The starting design is a 66-residue helical minibinder that lays its first two helices against the target, a YcfA family protein. All the structures and binding effects described here are computed, and none has been measured in a lab.

Target sequence: MPKLPAIEGDEFVKFLQKIGFEIIRTKGSHVRLKSKDGKYTTVPVHKNKILPKGLLRKIIREDLQIELNEFLRLYSDFKKGKK

Starting design: HHHQQQQLDELVDFLLNQFEELMAEGGDYDESYAAWKDLAENPSEATVKRQMKTLIRLKAELAAQQ

The predicted pose of the binder on its target:
């Protein structure tokens, strides 16, 4: 299995926005997003805290519905463009 | 007029954080995620009561495995 990078929640929200999600609600420490094709996800955002790897895997597979390798390519491209 | 809703929101946030910790520390990720998702999508008093019981059970099960 490919190894997931350590990603903070706020970084992951920015990534999701880059790939077409928009924030539709923030409640407490949790941000809910919706993609243009109607997919929903929720991301915990805590100062300087890495997303639990188990949660990140589930979001990728169940909410984003993309293969882990495709996620890794998209995230790598996001990191390059951020600079 | 939204004070009860604010207390509910804080309990939901607390429980979400607890299941997130379980998913970071090893445990039954499938059940922790399902509980987490239920709270994130259906934040209500009934959901809080139900998932508080789930949290207590899962923490006890994890402790027994240690």

On helix 1, Asp13, Leu16 and Glu20 gather around the target's His30. Met23 joins Tyr33 and Trp36 of helix 2 against the target's Leu55, while salt bridges flank these contacts. Each design below alters the binder and is compared with the incumbent, the best design so far.

With Asp9Glu, the design is expected to bind about as well as before. Aspartate forms a salt bridge with the target's Lys27, whereas the longer glutamate only grazes it. Losing that pairing seems to cost little, and the starting design stays.

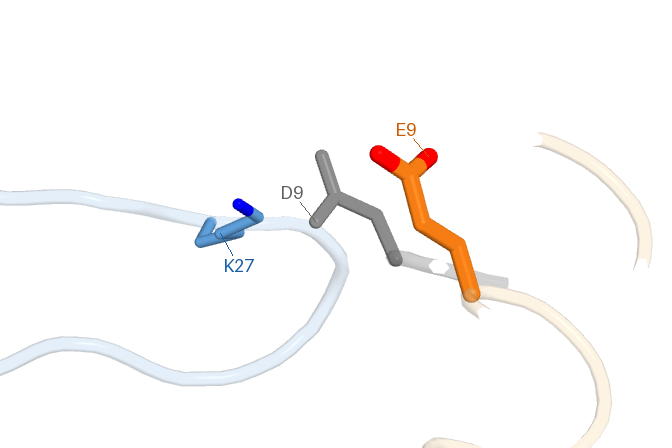
Asp9Glu beside the target's Lys27, with the old side chain in gray, the new one in orange and the target in blue. Dashes in these pictures mark polar contacts in a single prediction; only those that persist from model to model count as bonds in the text.

Glu41Asp is expected to make a stronger binder, which becomes the incumbent. The shorter acid on helix 2 stops packing against the target's Arg32 but keeps the salt bridge. Elsewhere, binder Tyr29 gains hydrogen bonds to the backbone of target Gly54 and Leu55, suggesting that the binder settles a little differently.

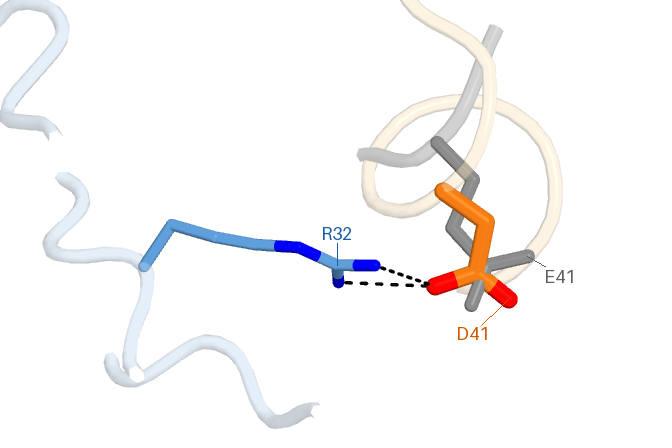
Glu41Asp next to the target's Arg32.

Combining Asp13Gly, Glu21Arg and Lys37Asn gives what is expected to be a much weaker binder, with no reliable placement on the target. Asp13 had hydrogen-bonded to target Ser29 and His30, and Lys37 had paired with target Asp63, while Glu21 had no consistent partner. Removing polar anchors from both helices may be the problem, and glycine also tends to loosen helices.

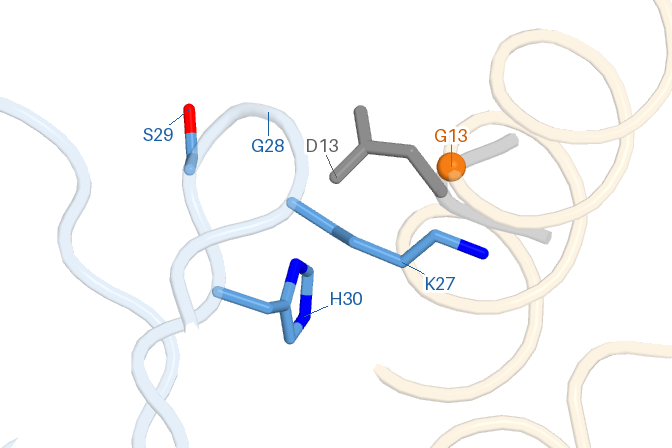
Asp13Gly alongside target residues Lys27 through His30.

Glu20Gln, Tyr33Gln and Asp41Glu together are expected to yield a far weaker binder whose position is uncertain. In the incumbent, Glu20 meets target His30 and Pro44, and Tyr33 lies across target Leu55, Lys58 and Glu62. Glutamine probably cannot replace that broad ring, though the design also undoes the helpful shortening at position 41.

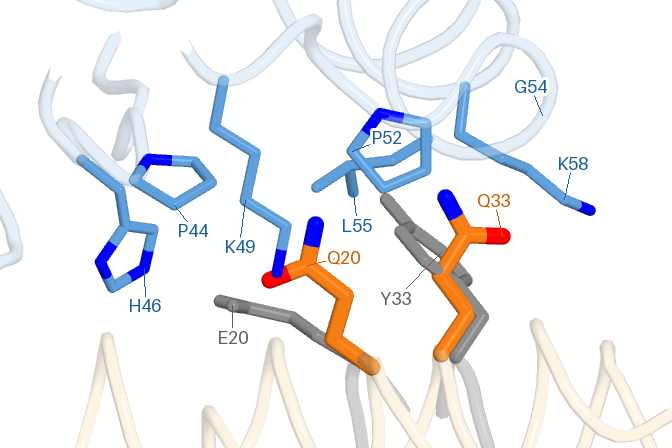
Glu20Gln and Tyr33Gln laid onto the incumbent's pose, near target residues including Pro44, Leu55 and Lys58.

Asn17Val is expected to produce a weaker binder. Asparagine hydrogen-bonds to the target's His46, which a valine side chain cannot do, and the valine merely brushes Ser29, His30 and His46. This patch of the target appears to prefer a polar partner.

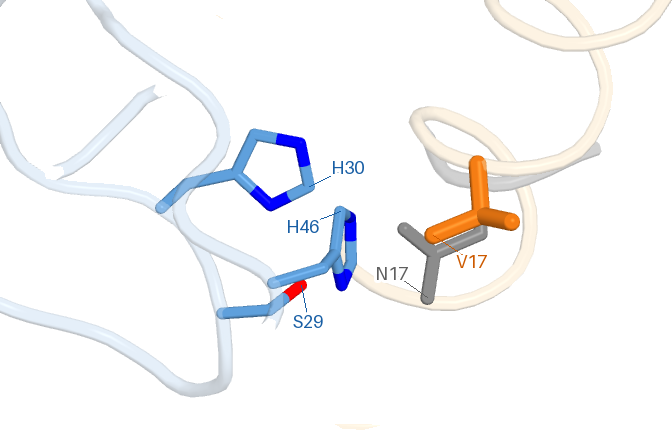
Asn17Val among the target's Ser29, His30 and His46.

For Asp9Phe, Glu21Gln and Tyr33Gln, the expectation is a much weaker binder. No dependable bound arrangement emerges once the acid facing target Lys27 and the ring covering target Leu55 are gone. Tyr33Gln is a suspect again, but has not been isolated.

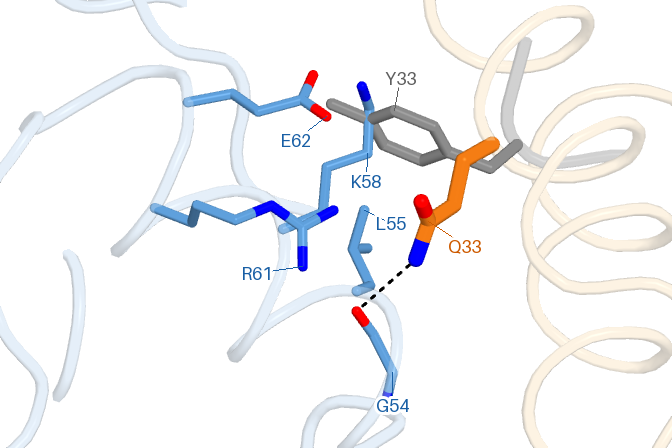
Tyr33Gln with the target's Gly54, Leu55, Lys58, Arg61 and Glu62.

Glu20Gln alone is expected to give a weaker binder. Glutamate hydrogen-bonds to the target's His30 and rests against its Pro44. The glutamine version, though nearly the same shape, cannot be placed with confidence, so there are no new contacts to explain the result.

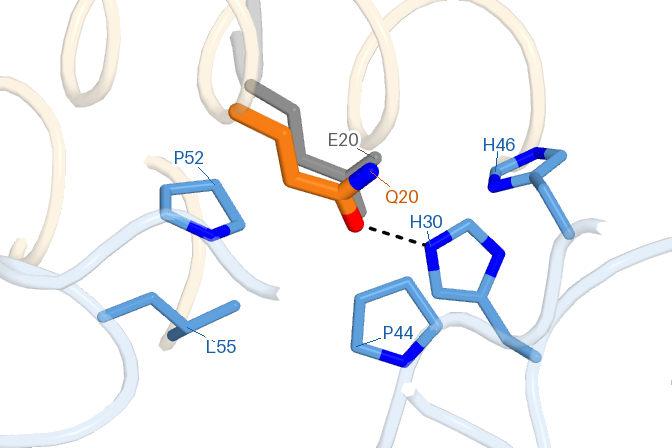
Glu20Gln near target residues including His30, Pro44 and Pro52.

A design carrying Asp9Glu, Leu16Phe and Glu21Ile is expected to be a weaker binder. Glu9 again loses the bridge to target Lys27, Phe16 still leans on target His30, and Ile21 finds no lasting partner. Binder Asn17 also loses its hydrogen bond to target His46, perhaps because the bulkier neighbor shifts the helix.

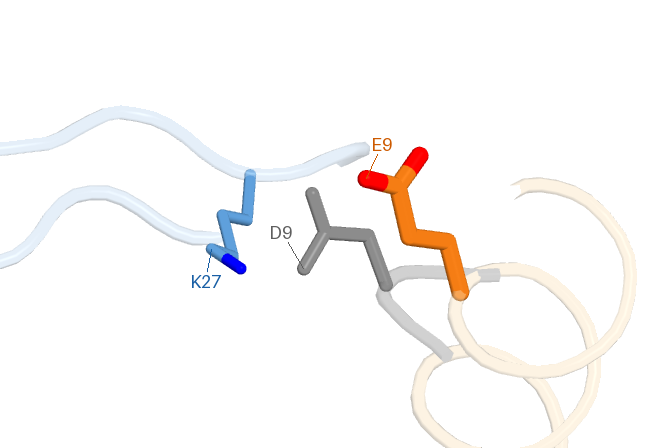
Asp9Glu and the target's Lys27.

Trp36Tyr, Asp41Glu and Leu62Phe add up to an expected weaker binder. Tyr36 keeps tryptophan's contacts with target Thr42 and Leu55 and adds a hydrogen bond to the Thr42 backbone. Phe62, on helix 3, makes no regular contact. Glu41, however, scarcely engages target Arg32, making that lost salt bridge a plausible cause.

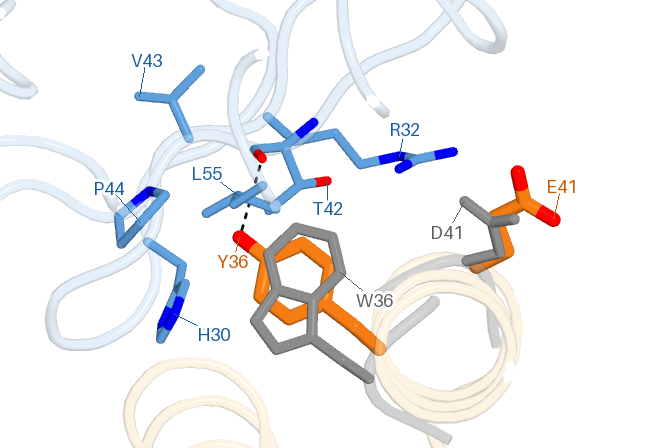
Trp36Tyr and Asp41Glu with target residues including Arg32, Thr42 and Leu55.

After Asp13Tyr, the design is expected to be a weaker binder, and its docking is unclear. The small aspartate tucks against target Gly28 and hydrogen-bonds to the target's Ser29 backbone and His30. A large ring probably fits this turn poorly.

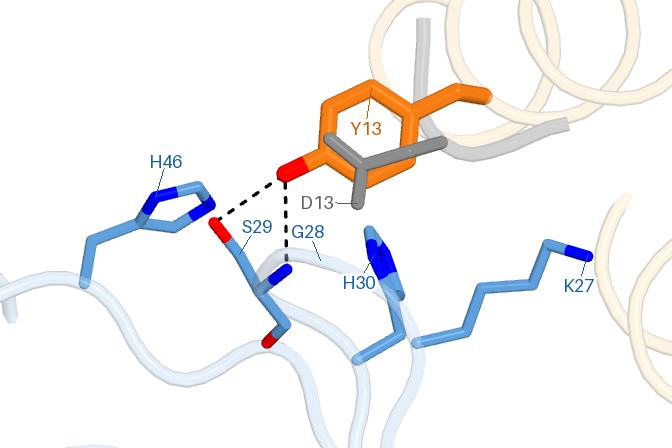
Asp13Tyr beside the target's Lys27 through His30 and His46.

Asn17Asp, Met23Phe and Trp36Tyr are together expected to make a stronger binder, and all three join Asp41 in the incumbent. Asp17 hydrogen-bonds to target His30 as well as His46. Phe23 reaches target Gly54 and Leu55, where Met23 was no longer making steady contact, and Tyr36 again bonds to the target's Thr42 backbone. Any of these could contribute.

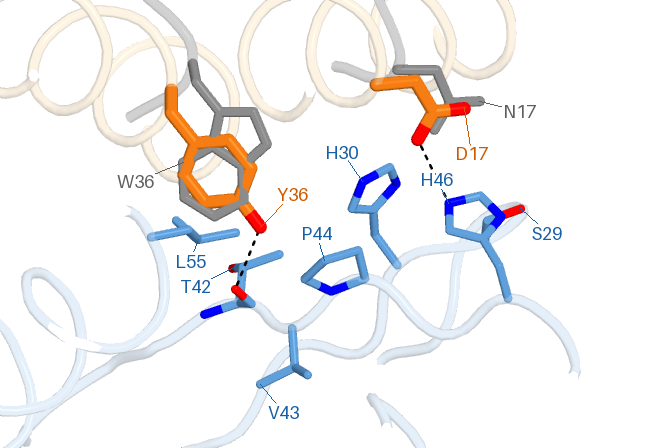
Trp36Tyr and Asn17Asp with target residues including His30, Thr42 and His46.

With Leu16Met, Phe23Leu and Tyr29Val, a stronger binder is expected, and this design takes over. Met16 preserves the contact with target His30, Leu23 stays on target Leu55, and position 29 trades target Gly54 for Lys58. Binder Ala24 and Tyr33 now reach target Pro52 and Ile59, respectively, so the smaller side chains at 23 and 29 may allow a closer fit.

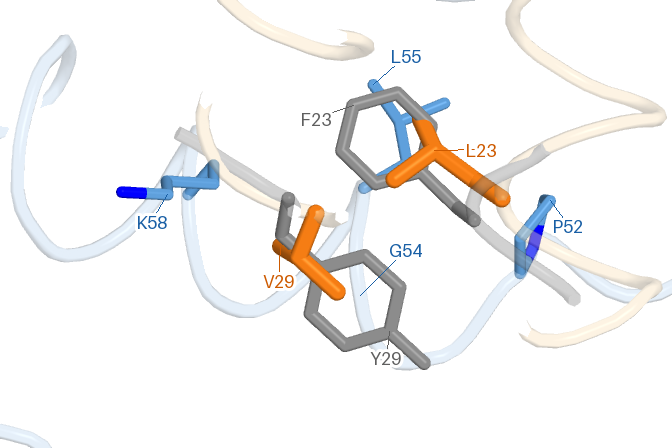
Phe23Leu and Tyr29Val facing the target's Pro52, Gly54, Leu55 and Lys58.

Val29Gln, Lys37Glu and Asp41Glu are expected to leave the binder weaker. Gln29 only skims the target's Lys58. Glu37 pairs with target Arg32, which Glu41 now hardly touches, but also sits near target Asp63, the former partner of Lys37. Turning that attraction into repulsion probably hurts.

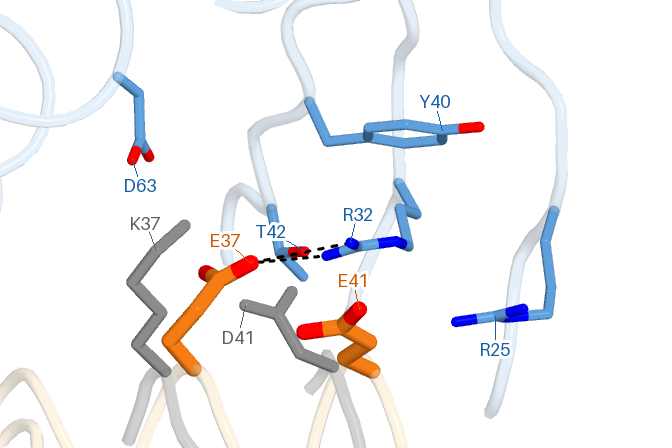
Lys37Glu and Asp41Glu among target residues including Arg25, Arg32 and Asp63.

Leu23Met, Glu25Gln and Gly26Ser leave expected binding essentially unchanged, so the incumbent stands. Methionine covers the target's Leu55 much as leucine does, and positions 25 and 26 have no persistent target contact before or after.

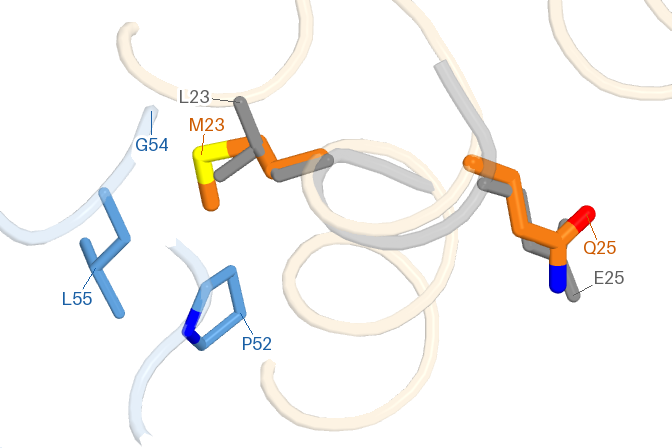
Leu23Met and Glu25Gln with the target's Pro52, Gly54 and Leu55.

The design with Met16His, Asp17Thr and Tyr36Ile is expected to be a far weaker binder, and has no trustworthy pose. Met16 and Tyr36 had both pressed on target His30, while Asp17 had bonded to target Ser29 and His46. Isoleucine also lacks the hydroxyl that could reach the target's Thr42 backbone. Disturbing so much around one histidine may unseat the binder.

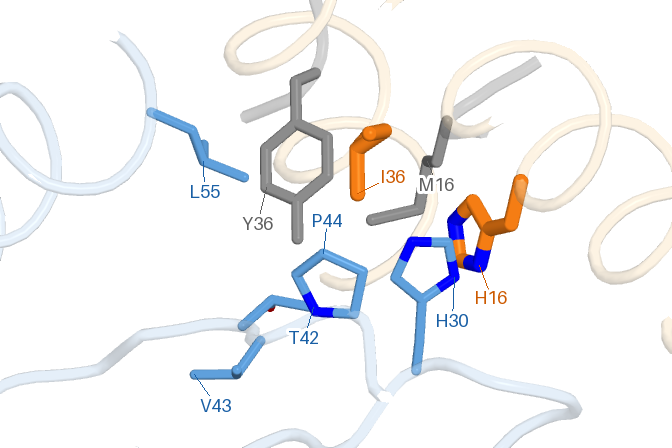
Tyr36Ile and Met16His near target residues including His30, Thr42 and Leu55.

Glu10Arg, Glu20Val and Tyr33Phe are expected to give a stronger binder, which replaces the incumbent. Val20 gives up a hydrogen bond to target His30 and nestles against target Pro44 and Pro52, nonpolar rings that suit valine. Phe33 retains tyrosine's packing without its bond to target Asp63, and position 10 still has no stable partner. Better hydrophobic packing may outweigh the lost hydrogen bonds, although no single change can take the credit.

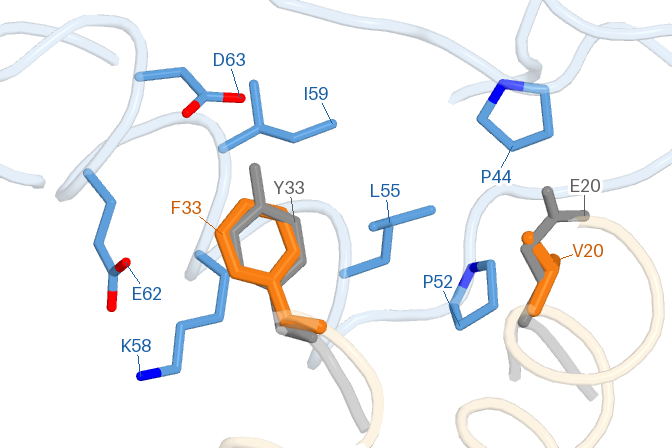
Tyr33Phe and Glu20Val with target residues including Pro44, Pro52, Leu55 and Ile59.

That design is the best overall. It has a confidently modelled interface and is expected to be a much stronger binder than the start.

Final design: HHHQQQQLDRLVDFLMDQFVELLAEGGDVDESFAAYKDLADNPSEATVKRQMKTLIRLKAELAAQQ

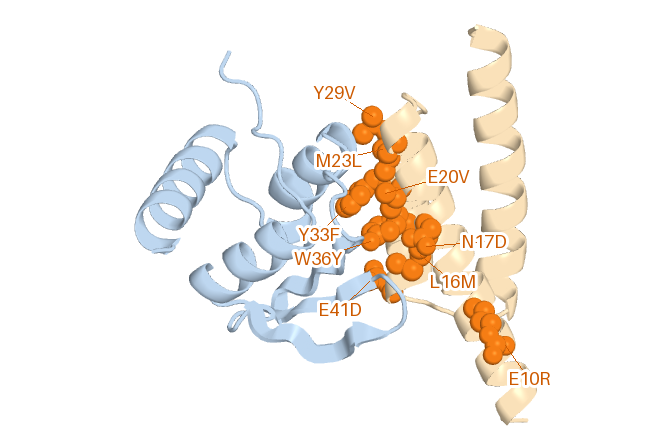
The final complex, with the target in pale blue, the binder in pale orange and side chains that differ from the start as orange spheres.

The predictions favor a hydrophobic center over the target's Pro44, Pro52, Leu55 and Ile59, supplied by binder Val20, Leu23, Ala24 and Phe33, with a compact Val29 alongside. Position 33 appears to need its ring more than its hydroxyl, and position 23 accepts leucine or methionine. Position 20 needs no charge, although glutamine does poorly there.

Around the target's His30 and His46, they favor short acids at binder positions 13 and 17, a flexible nonpolar residue at 16, and a tyrosine at 36 that can both pack and hydrogen-bond. At the edges, binder Asp9, Asp30, Lys37 and Asp41 complement target Lys27, Lys58, Asp63 and Arg32, respectively.

The clearest things to avoid are tyrosine at 13, valine at 17, glutamine at 20 and the longer glutamate at 41. Designs that remove the ring at 33 or 36, or the positive charge at 37, are also predicted to bind more weakly, though those changes appear only in combination with others.